Client: Which surface of the target does this nanobody cover? The target is the Nudix hydrolase domain of zebrafish m7GpppN-mRNA hydrolase NUDT17.

Target sequence: SRGVDVGVAVLLQSANQKLLLTRRASSLRSFPNVWVPPGGHVELDEKLLDAGLRELLEETGLNLSPDEICSRLLGLWESVYPPMLTIGLPKRHHIVTYILLKSSQTHLQIQASLRPDPAEVSACVWVDADLVKAVVSAVDGEKECVQIPADL

Starting nanobody: QVQLVESGGGSVQAGGSLRLSCAASGRTSSIDIMAWFRQAPGKERENVAVITLKDGGTYYAESVKGRFTISRDNAKNTVYLQMNSLKPEDTAVYYCAALRIPRGPPPFLGLQIYWGQGTQVTVSS

Structure prediction before any mutation:
């Protein structure tokens, strides 16, 4: 049978325009050592922003209240598994929602508050929004890719 | 499997120049982006310059704009970082990185990053 998995990814942007990426711990079963925005699975009856804030807290220790940030829904990444090139229907349909969280703190101020959970995150890096634009540009026009606004 | 070998690091006086090179080998056809990162003691690794292999677009950190230039020699699978007008705050280990964007599940926008060994750049006043 088919199912839909819903995830959330948080693009946390500092006041000086840096974005946080986390490296998935080497002990994780799926995609160890891959750099991702903080995020994860959206739980039953959980709102998307709440899921994003929960995953951010769990992975990085950052406890951001909605009053301290400005949030914006950017778009979706959608994929199917297995691909539709074979006989039969895909068994899984994956949707990831991307949420931009703008903080009033600089990346150095946020970094001082980071408490990464080593079971989930092995390292953190701050990247310019231009790296994220380069990543989006590299996949632009490919099937099953999200369109992220240029003003990100 | 991608292997990256950096060269060109060293010590230089403030105001000087250095050129870093990064030779890539192995399964390079799947690489989407080449980049230079740096890491000063006690700080997180940060990106410095990025080049997209699809269209040659370049992007720079604000702290290095106008002073650093990333470039690529397609024939040699080599990426360069020209560093001019160096400042003591540019002192760091510089890492070449090759970035692959996985396609397919899971649907997160993820990056596989292949790192070089790093090369020390020291700028003295």
């Amino acid at each position: 049978s088919r199912g839909v998995d819903v995830g959330v990814a948080v693009l946390l942007q500092s006041a000086n325009q840096k974005l946080l990426l986390t490296r998935r711990a080497s002990s994780l079963r799926s995609f160890p050592n891959v750099w991702v925005p903080p995020g994860g699975h959206v739980e039953l009856d959980e709102k998307l922003l709440d899921a994003g804030l929960r995953e951010l807290l769990e992975e990085t220790g950052l406890n951001l209240s909605p009053d301290e940030i400005c949030s914006r829904l950017l778009g979706l990444w959608e994929s199917v598994y297995p691909p539709m090139l074979t006989i039969g229907l895909p068994k899984r349909h994956h949707i990831v929602t991307y949420i931009l969280l703008k903080s009033s703190q600089t990346h150095l101020q946020i970094q001082a508050s980071l408490r990464p959970d080593p079971a989930e995150v092995s390292a953190c890096v701050w990247v310019d929004a231009d790296l994220v634009k380069a990543v989006v540009s590299a996949v632009d026009g490919e099937k099953e890719c999200v369109q992220i606004p240029a003003d990100l | 499997q991608v292997q990256l070998v950096e060269s060109g690091g060293g010590s230089v006086q403030a105001g000087g120049s250095l050129r870093l090179s990064c030779a890539a080998s192995g399964r390079t056809s799947s690489i989407d982006i080449m980049a230079w990162f740096r890491q000063a003691p006690g700080k997180e690794r940060e990106n410095v310059a990025v080049i997209t292999l699809k269209d040659g677009g370049t992007y720079y950190a604000e702290s290095v704009k106008g002073r650093f230039t990333i470039s690529r020699d397609n024939a040699k699978n080599t990426v360069y970082l020209q560093m001019n007008s160096l400042k003591p705050e540019d002192t760091a280990v510089y890492y070449c990185a090759a970035l692959r964007i996985p396609r397919g599940p899971p649907p997160f926008l993820g990056l596989q990053i292949y790192w070089g060994q790093g090369t020390q750049v020291t700028v003295s006043s």

Consultant: A largely hydrophobic one. CDR1 and CDR2 meet the target helix around Ala134, while CDR3 reaches from that helix across strands bearing Trp35, Trp77 and Tyr98. Numbering is sequential along each chain, with no antibody scheme. All structures and binding changes here are computed predictions rather than observations.

Client: The first step makes R103G and L111Y in CDR3. Arg103 forms a salt bridge with target Glu142, and Leu111 touches target Val135 and shares a backbone hydrogen bond with Trp35. Are these gain-of-affinity substitutions?

Consultant: No, predicted affinity drops sharply, and no reliable pose emerges. Losing the salt bridge could be responsible, but this step cannot separate the substitutions.

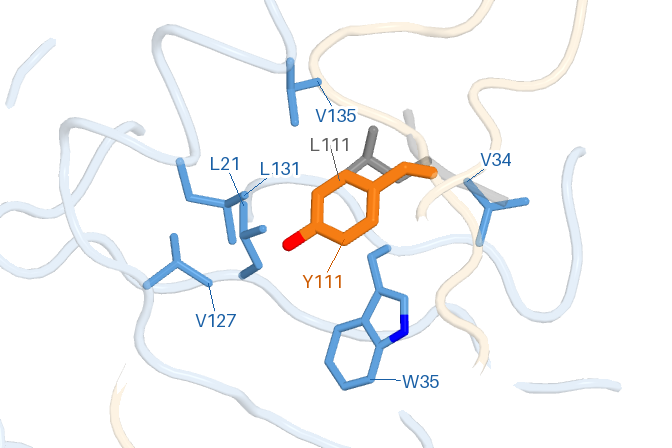
L111Y near target Leu21, Trp35 and Val135, with the old side chain gray, the new one orange and target residues blue. Here and below, any dashes link polar atoms that lie close in one sampled model; a bond that most other predictions lack is treated as absent in the text.

Client: Is R103G with P105W and L111M worth pursuing for binding? Pro105, also in CDR3, rests against target Tyr81 and His94.

Consultant: No, it is predicted to bind far worse, and its placement is uncertain. Adding glycine while removing proline may loosen the loop.

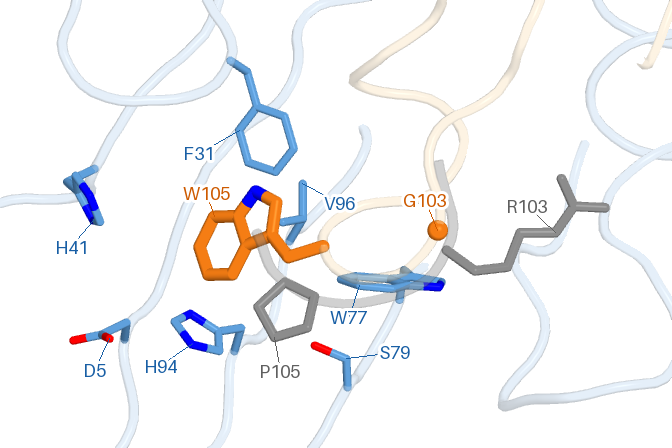
P105W and R103G, with target Phe31, Trp77 and His94.

Client: CDR1's Asp32 only grazes target Ala138. If a variant with D32N and P105D were built, would it beat the starting design?

Consultant: Probably not; it is expected to fall far short. There is no dependable complex to inspect, though aspartate could be costly to bury against the target's rings.

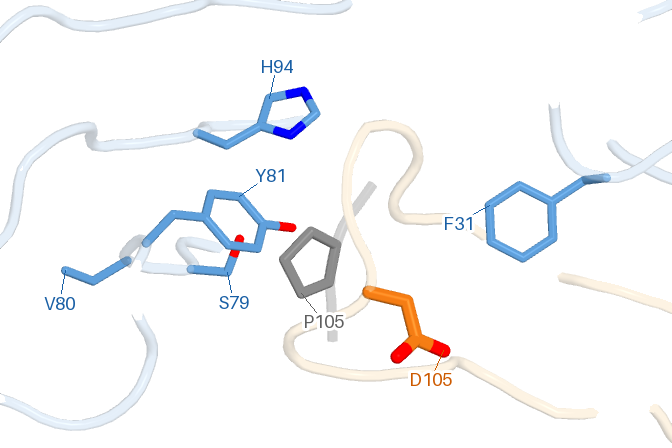
P105D beside target Tyr81 and His94.

Client: Do K54L, P107N and L109M gain affinity? CDR2's Lys54 hydrogen-bonds to the backbone of target Asp140. In CDR3, Pro107 has no consistent contact, while Leu109 lies against target Trp77 and Tyr98 and hydrogen-bonds to the latter through its backbone.

Consultant: No, computed affinity falls steeply, with no settled pose. Leucine cannot make lysine's side-chain hydrogen bond, and methionine may fit the aromatic patch less well, but the cause is unresolved.

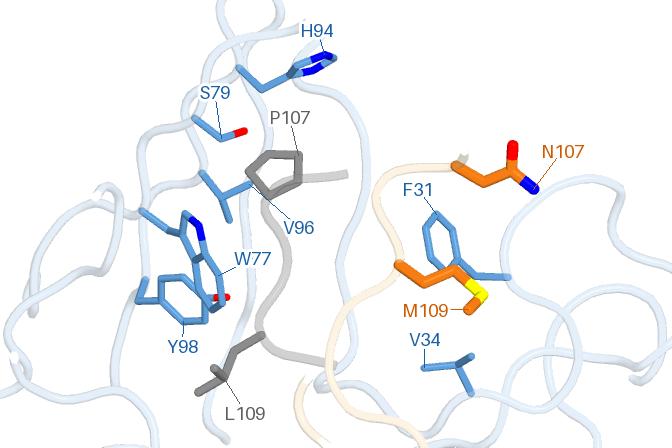
L109M and P107N laid onto the earlier pose, near target Trp77, His94 and Tyr98.

Client: Is T52R alone worth pursuing? Thr52 in CDR2 sits against target Ala134.

Consultant: No, modelled binding is much worse, and the nanobody cannot be placed with confidence. Arginine is probably too large so close to the helix.

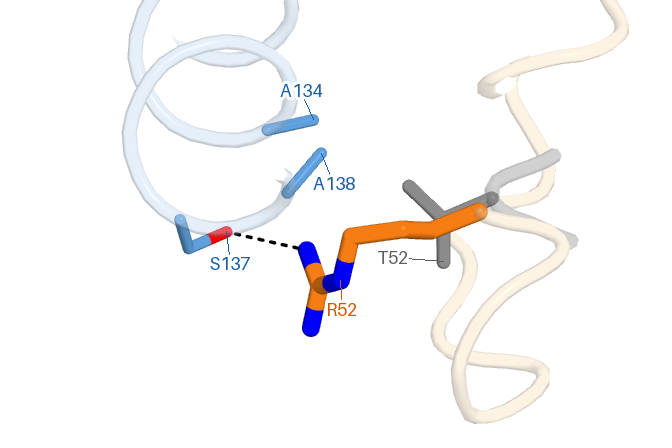
T52R beside target Ala134, Ser137 and Ala138.

Client: Would T52W with G110V beat the starting design? CDR3's Gly110 brushes target Val34, Trp35 and Val36.

Consultant: Probably not; the prediction puts it far behind, without a trustworthy pose. Both substitutions add bulk near the target, so either might cause crowding.

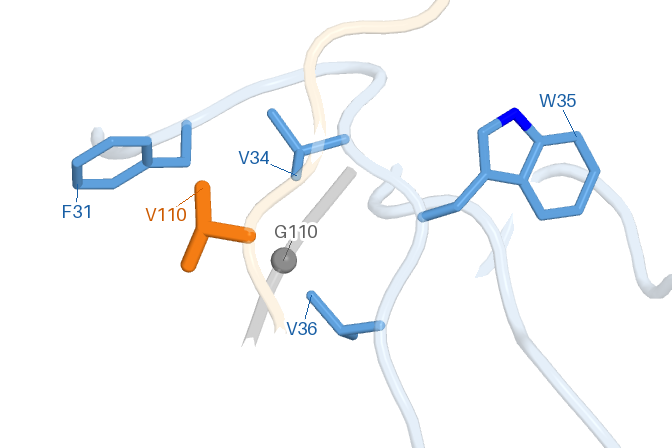
G110V laid onto the earlier pose, beside target Val34, Trp35 and Val36.

Client: Is F108H a gain-of-affinity substitution? Phe108 in CDR3 contacts target Ala9 and Val96.

Consultant: No, it greatly reduces predicted affinity and leaves the binding mode unclear. The smaller, more polar histidine probably suits these hydrophobic neighbours poorly. The starting sequence remains the working design.

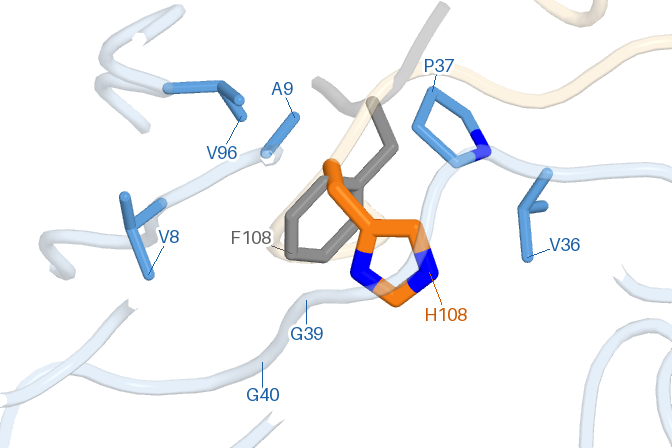
F108H among target Ala9, Val36 and Val96.

Client: Is a variant with I33L, D55N and Y59V worth pursuing? CDR1's Ile33 touches target Ala134 and Val135. In CDR2, Asp55 skims target Ser137 and Tyr59 leans on Ala134.

Consultant: Yes, it is predicted to bind better, and all three enter the working design. Leu33 keeps both contacts and adds target Ala138, Val59 meets target Asp130, and Asn55 has no stable partner. Binder Thr52 switches from Ala134 to Ala138, and binder Pro107 gains target Ser79. A better fit along the helix may outweigh binder Asp32 now approaching the like-charged target Glu142, but no single substitution can be credited.

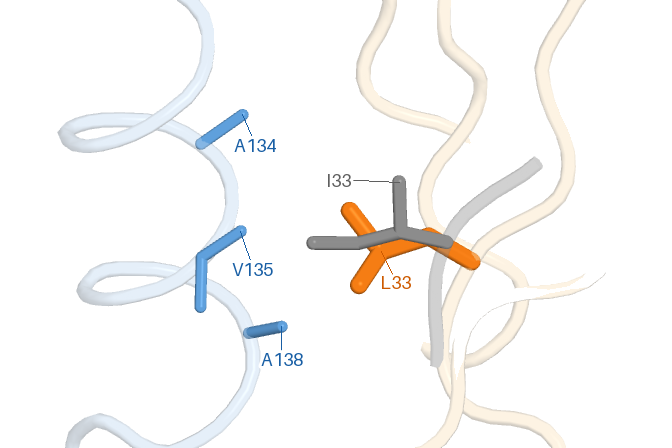
I33L against target Ala134, Val135 and Ala138.

Client: Would T52V with L111Y beat that working design? Thr52 now touches target Ala138, and Leu111 still engages target Trp35 and Val135.

Consultant: Most likely, yes; predicted binding improves, and both are kept. Val52 holds the Ala138 contact. Tyr111 preserves leucine's interactions and adds packing against target Leu21 and Trp35, plausibly filling that hollow better. Binder Val50 and Ile113 lose packing, while the Asp32 charge conflict disappears. Since L111Y fares badly alongside R103G, its partner substitution or the surrounding sequence probably explains that earlier loss.

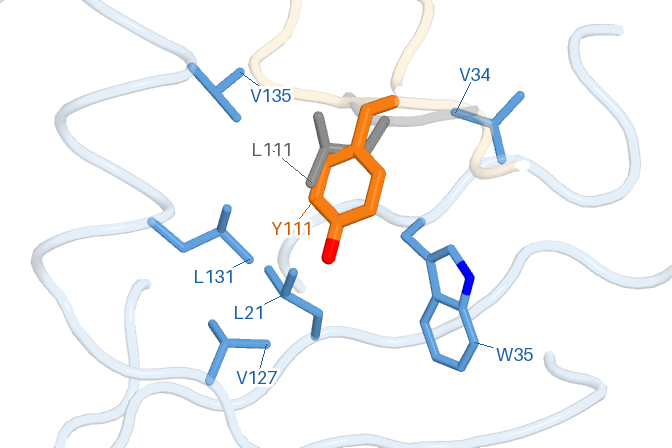
L111Y among target Leu21, Trp35, Leu131 and Val135.

Client: Do D32E and F108H raise affinity? Asp32 is in faint contact with target Ala138, and Phe108 now lies against target Phe31 and Val36.

Consultant: No, computed affinity is much lower. His108 touches and hydrogen-bonds to target Trp77, but binder Pro107 loses its hold on Trp77, Glu78 and Ser79, and Glu32 sits near the negative target Glu142. Repulsion and disturbed loop packing may both contribute; a new hydrogen bond does not guarantee a gain.

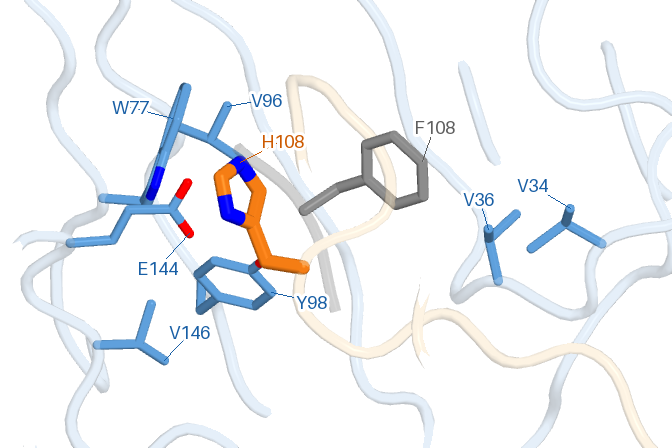
F108H near target Val36, Trp77 and Tyr98.

Client: Is P107G worth pursuing? In the working design, Pro107 nestles against target Trp77, Glu78, Ser79, His94 and Val96.

Consultant: Not for binding; the prediction is about the same, so proline stays. Glycine only skims target Trp77, Ser79 and Tyr98, which suggests that proline's many contacts bring little net benefit.

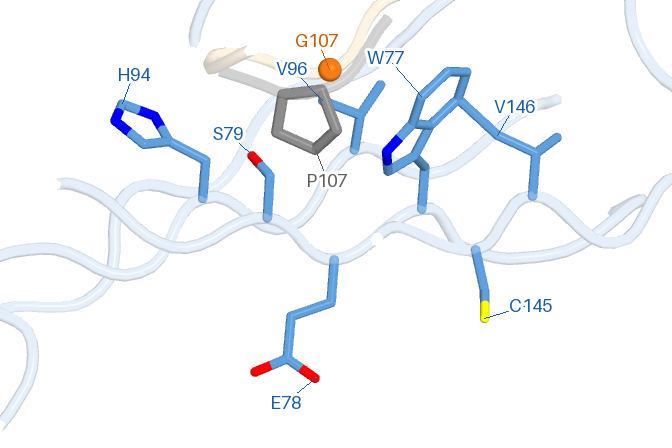
P107G beside target Trp77, Ser79 and His94.

Client: If P107S were built, replacing that same proline, would it beat the working design?

Consultant: Most likely, yes; it is expected to bind better and is carried forward. Ser107 packs only against target Trp77. Binder Pro106 gains target Phe31, while binder Pro105 loses His94 and Leu109 loses Val136. The loop may settle more comfortably, but the contacts do not explain the gain.

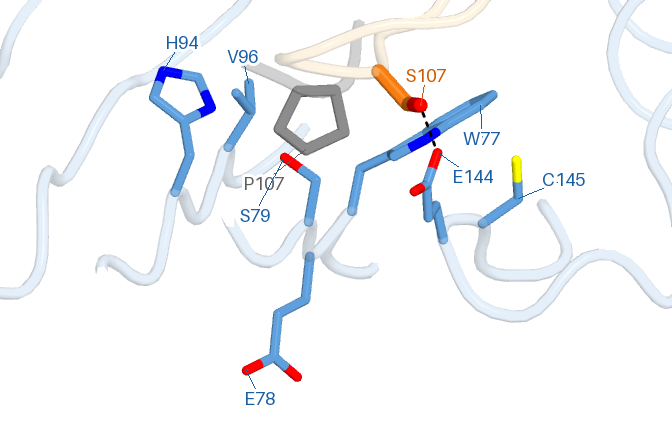
P107S near target Trp77, Glu78 and Ser79.

Client: Are P105A and Y111L gain-of-affinity substitutions? Pro105 rests on target Tyr81, and Tyr111 on target Leu21, Trp35 and Val135.

Consultant: No, together they cut predicted affinity severely. Ala105 scarcely reaches Tyr81. Leu111 keeps the backbone bond and Val135 but gives up packing with Leu21 and Trp35, and binder Pro106 loses target Phe31. Contacts gained by binder Val50, Val52 and Ile113 apparently cannot compensate for the two smaller side chains.

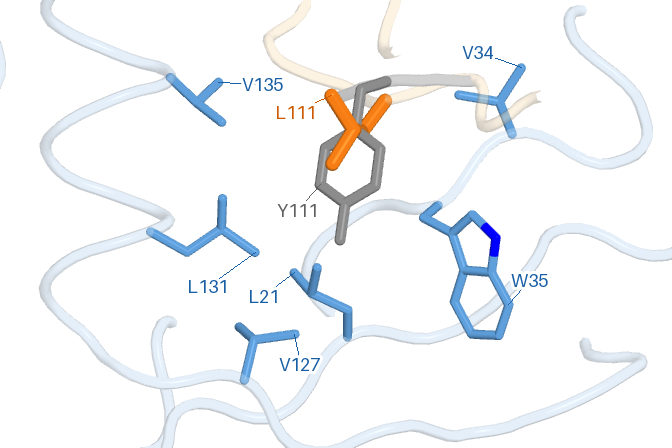
Y111L among target Leu21, Trp35 and Val135.

Client: Is Y111M worth pursuing, changing only that tyrosine?

Consultant: No, modelled binding is far weaker. Methionine also retains the backbone bond and Val135 without packing against target Leu21 or Trp35. This isolates position 111 and suggests that the aromatic side chain supplies a fit that a flexible hydrophobic chain cannot.

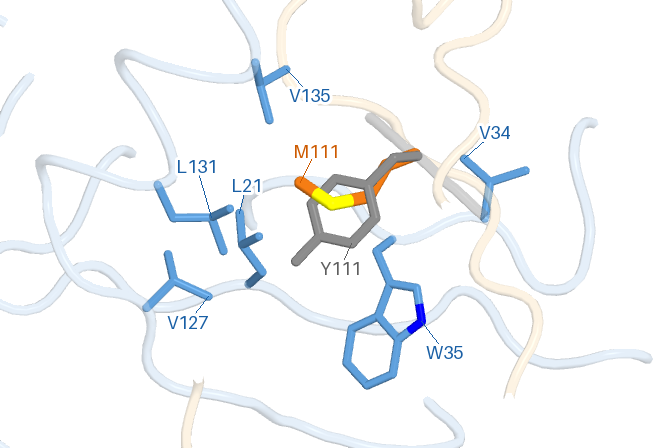
Y111M beside target Leu21, Trp35 and Val135.

Client: Would G110V with I113N beat the working design? Gly110 lightly touches target Val34 through Val36 and Val135, while CDR3's Ile113 just reaches Trp35.

Consultant: Probably not; it is predicted to fall well short, with no convincing pose. Valine may crowd the target strand or distort the backbone next to binder Tyr111, although I113N could also be responsible.

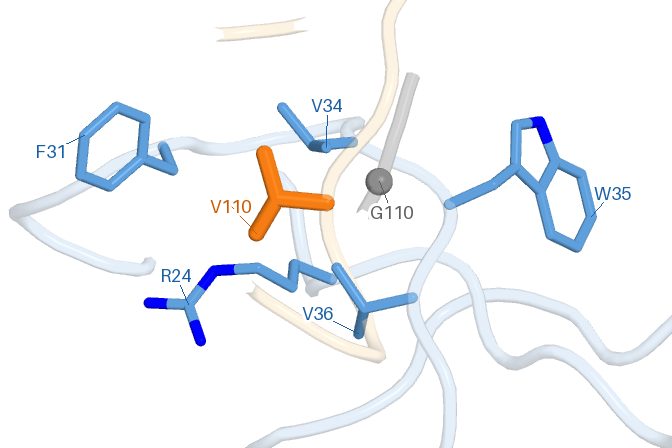
G110V laid onto the earlier pose, near target Phe31, Val34 and Trp35.

Client: Do L33V, Y111L and Q112L improve affinity? Leu33 spans target Ala134, Val135 and Ala138, Tyr111 occupies its hollow by target Trp35, and CDR3's Gln112 touches target Val34.

Consultant: No, predicted affinity falls a long way, and the pose shifts. Val33 keeps only Ala134. Leu111 contacts target Pro37 and Val135 but loses the backbone bond to Trp35. Leu112 adds target Phe31, and the framework gains contacts, yet these seem not to offset a weakened grip on both helix and strand.

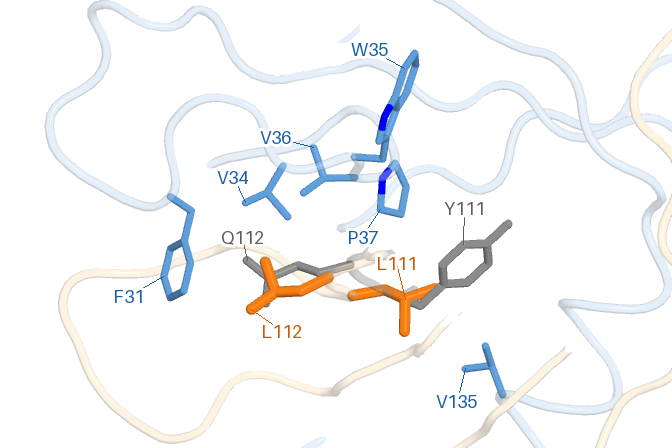
Y111L and Q112L near target Phe31, Val34, Pro37 and Val135, with the old binder laid onto the new pose.

Client: Which design comes out best overall?

Consultant: The one carrying I33L, T52V, D55N, Y59V, P107S and L111Y. It is predicted to bind far better than the start, with a confidently modelled interface.

Final nanobody: QVQLVESGGGSVQAGGSLRLSCAASGRTSSIDLMAWFRQAPGKERENVAVIVLKNGGTVYAESVKGRFTISRDNAKNTVYLQMNSLKPEDTAVYYCAALRIPRGPPSFLGYQIYWGQGTQVTVSS

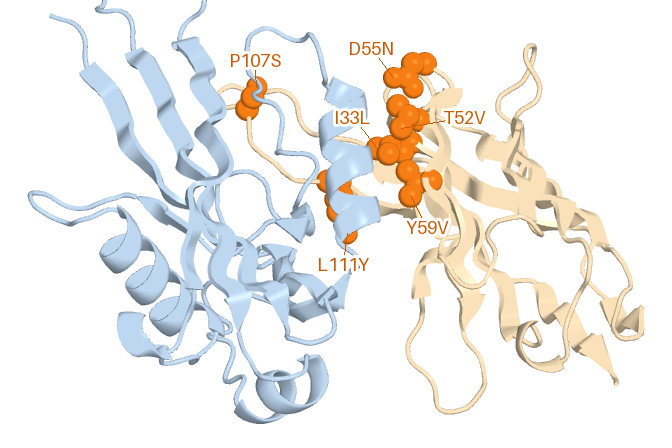
The whole final complex, with the target pale blue, the binder pale orange and side chains that differ from the start as orange spheres.

Client: So what does this target want from a binder?

Consultant: The predictions favor a largely hydrophobic CDR3 fitted to the target's strands. The clearest preferences are tyrosine at 111, against target Leu21, Trp35 and Val135, phenylalanine over histidine at 108, and serine over proline or glycine at 107. Binder Leu109 and Tyr111 also supply backbone hydrogen bonds. Along the target helix, the favored combination is modest aliphatic side chains: binder Leu33, Val52 and Val59, with the unchanged Ile101. At the polar edge, binder Lys54 bonds to the target backbone and Arg103 pairs with target Glu142.

The predictions disfavor arginine at 52 and methionine at 111. With less certainty, because these substitutions come in groups, they also argue against tryptophan at 52, returning to leucine at 111, bringing negative charge near target Glu142, and replacing binder Lys54, Arg103, Pro105, Leu109 or Gly110.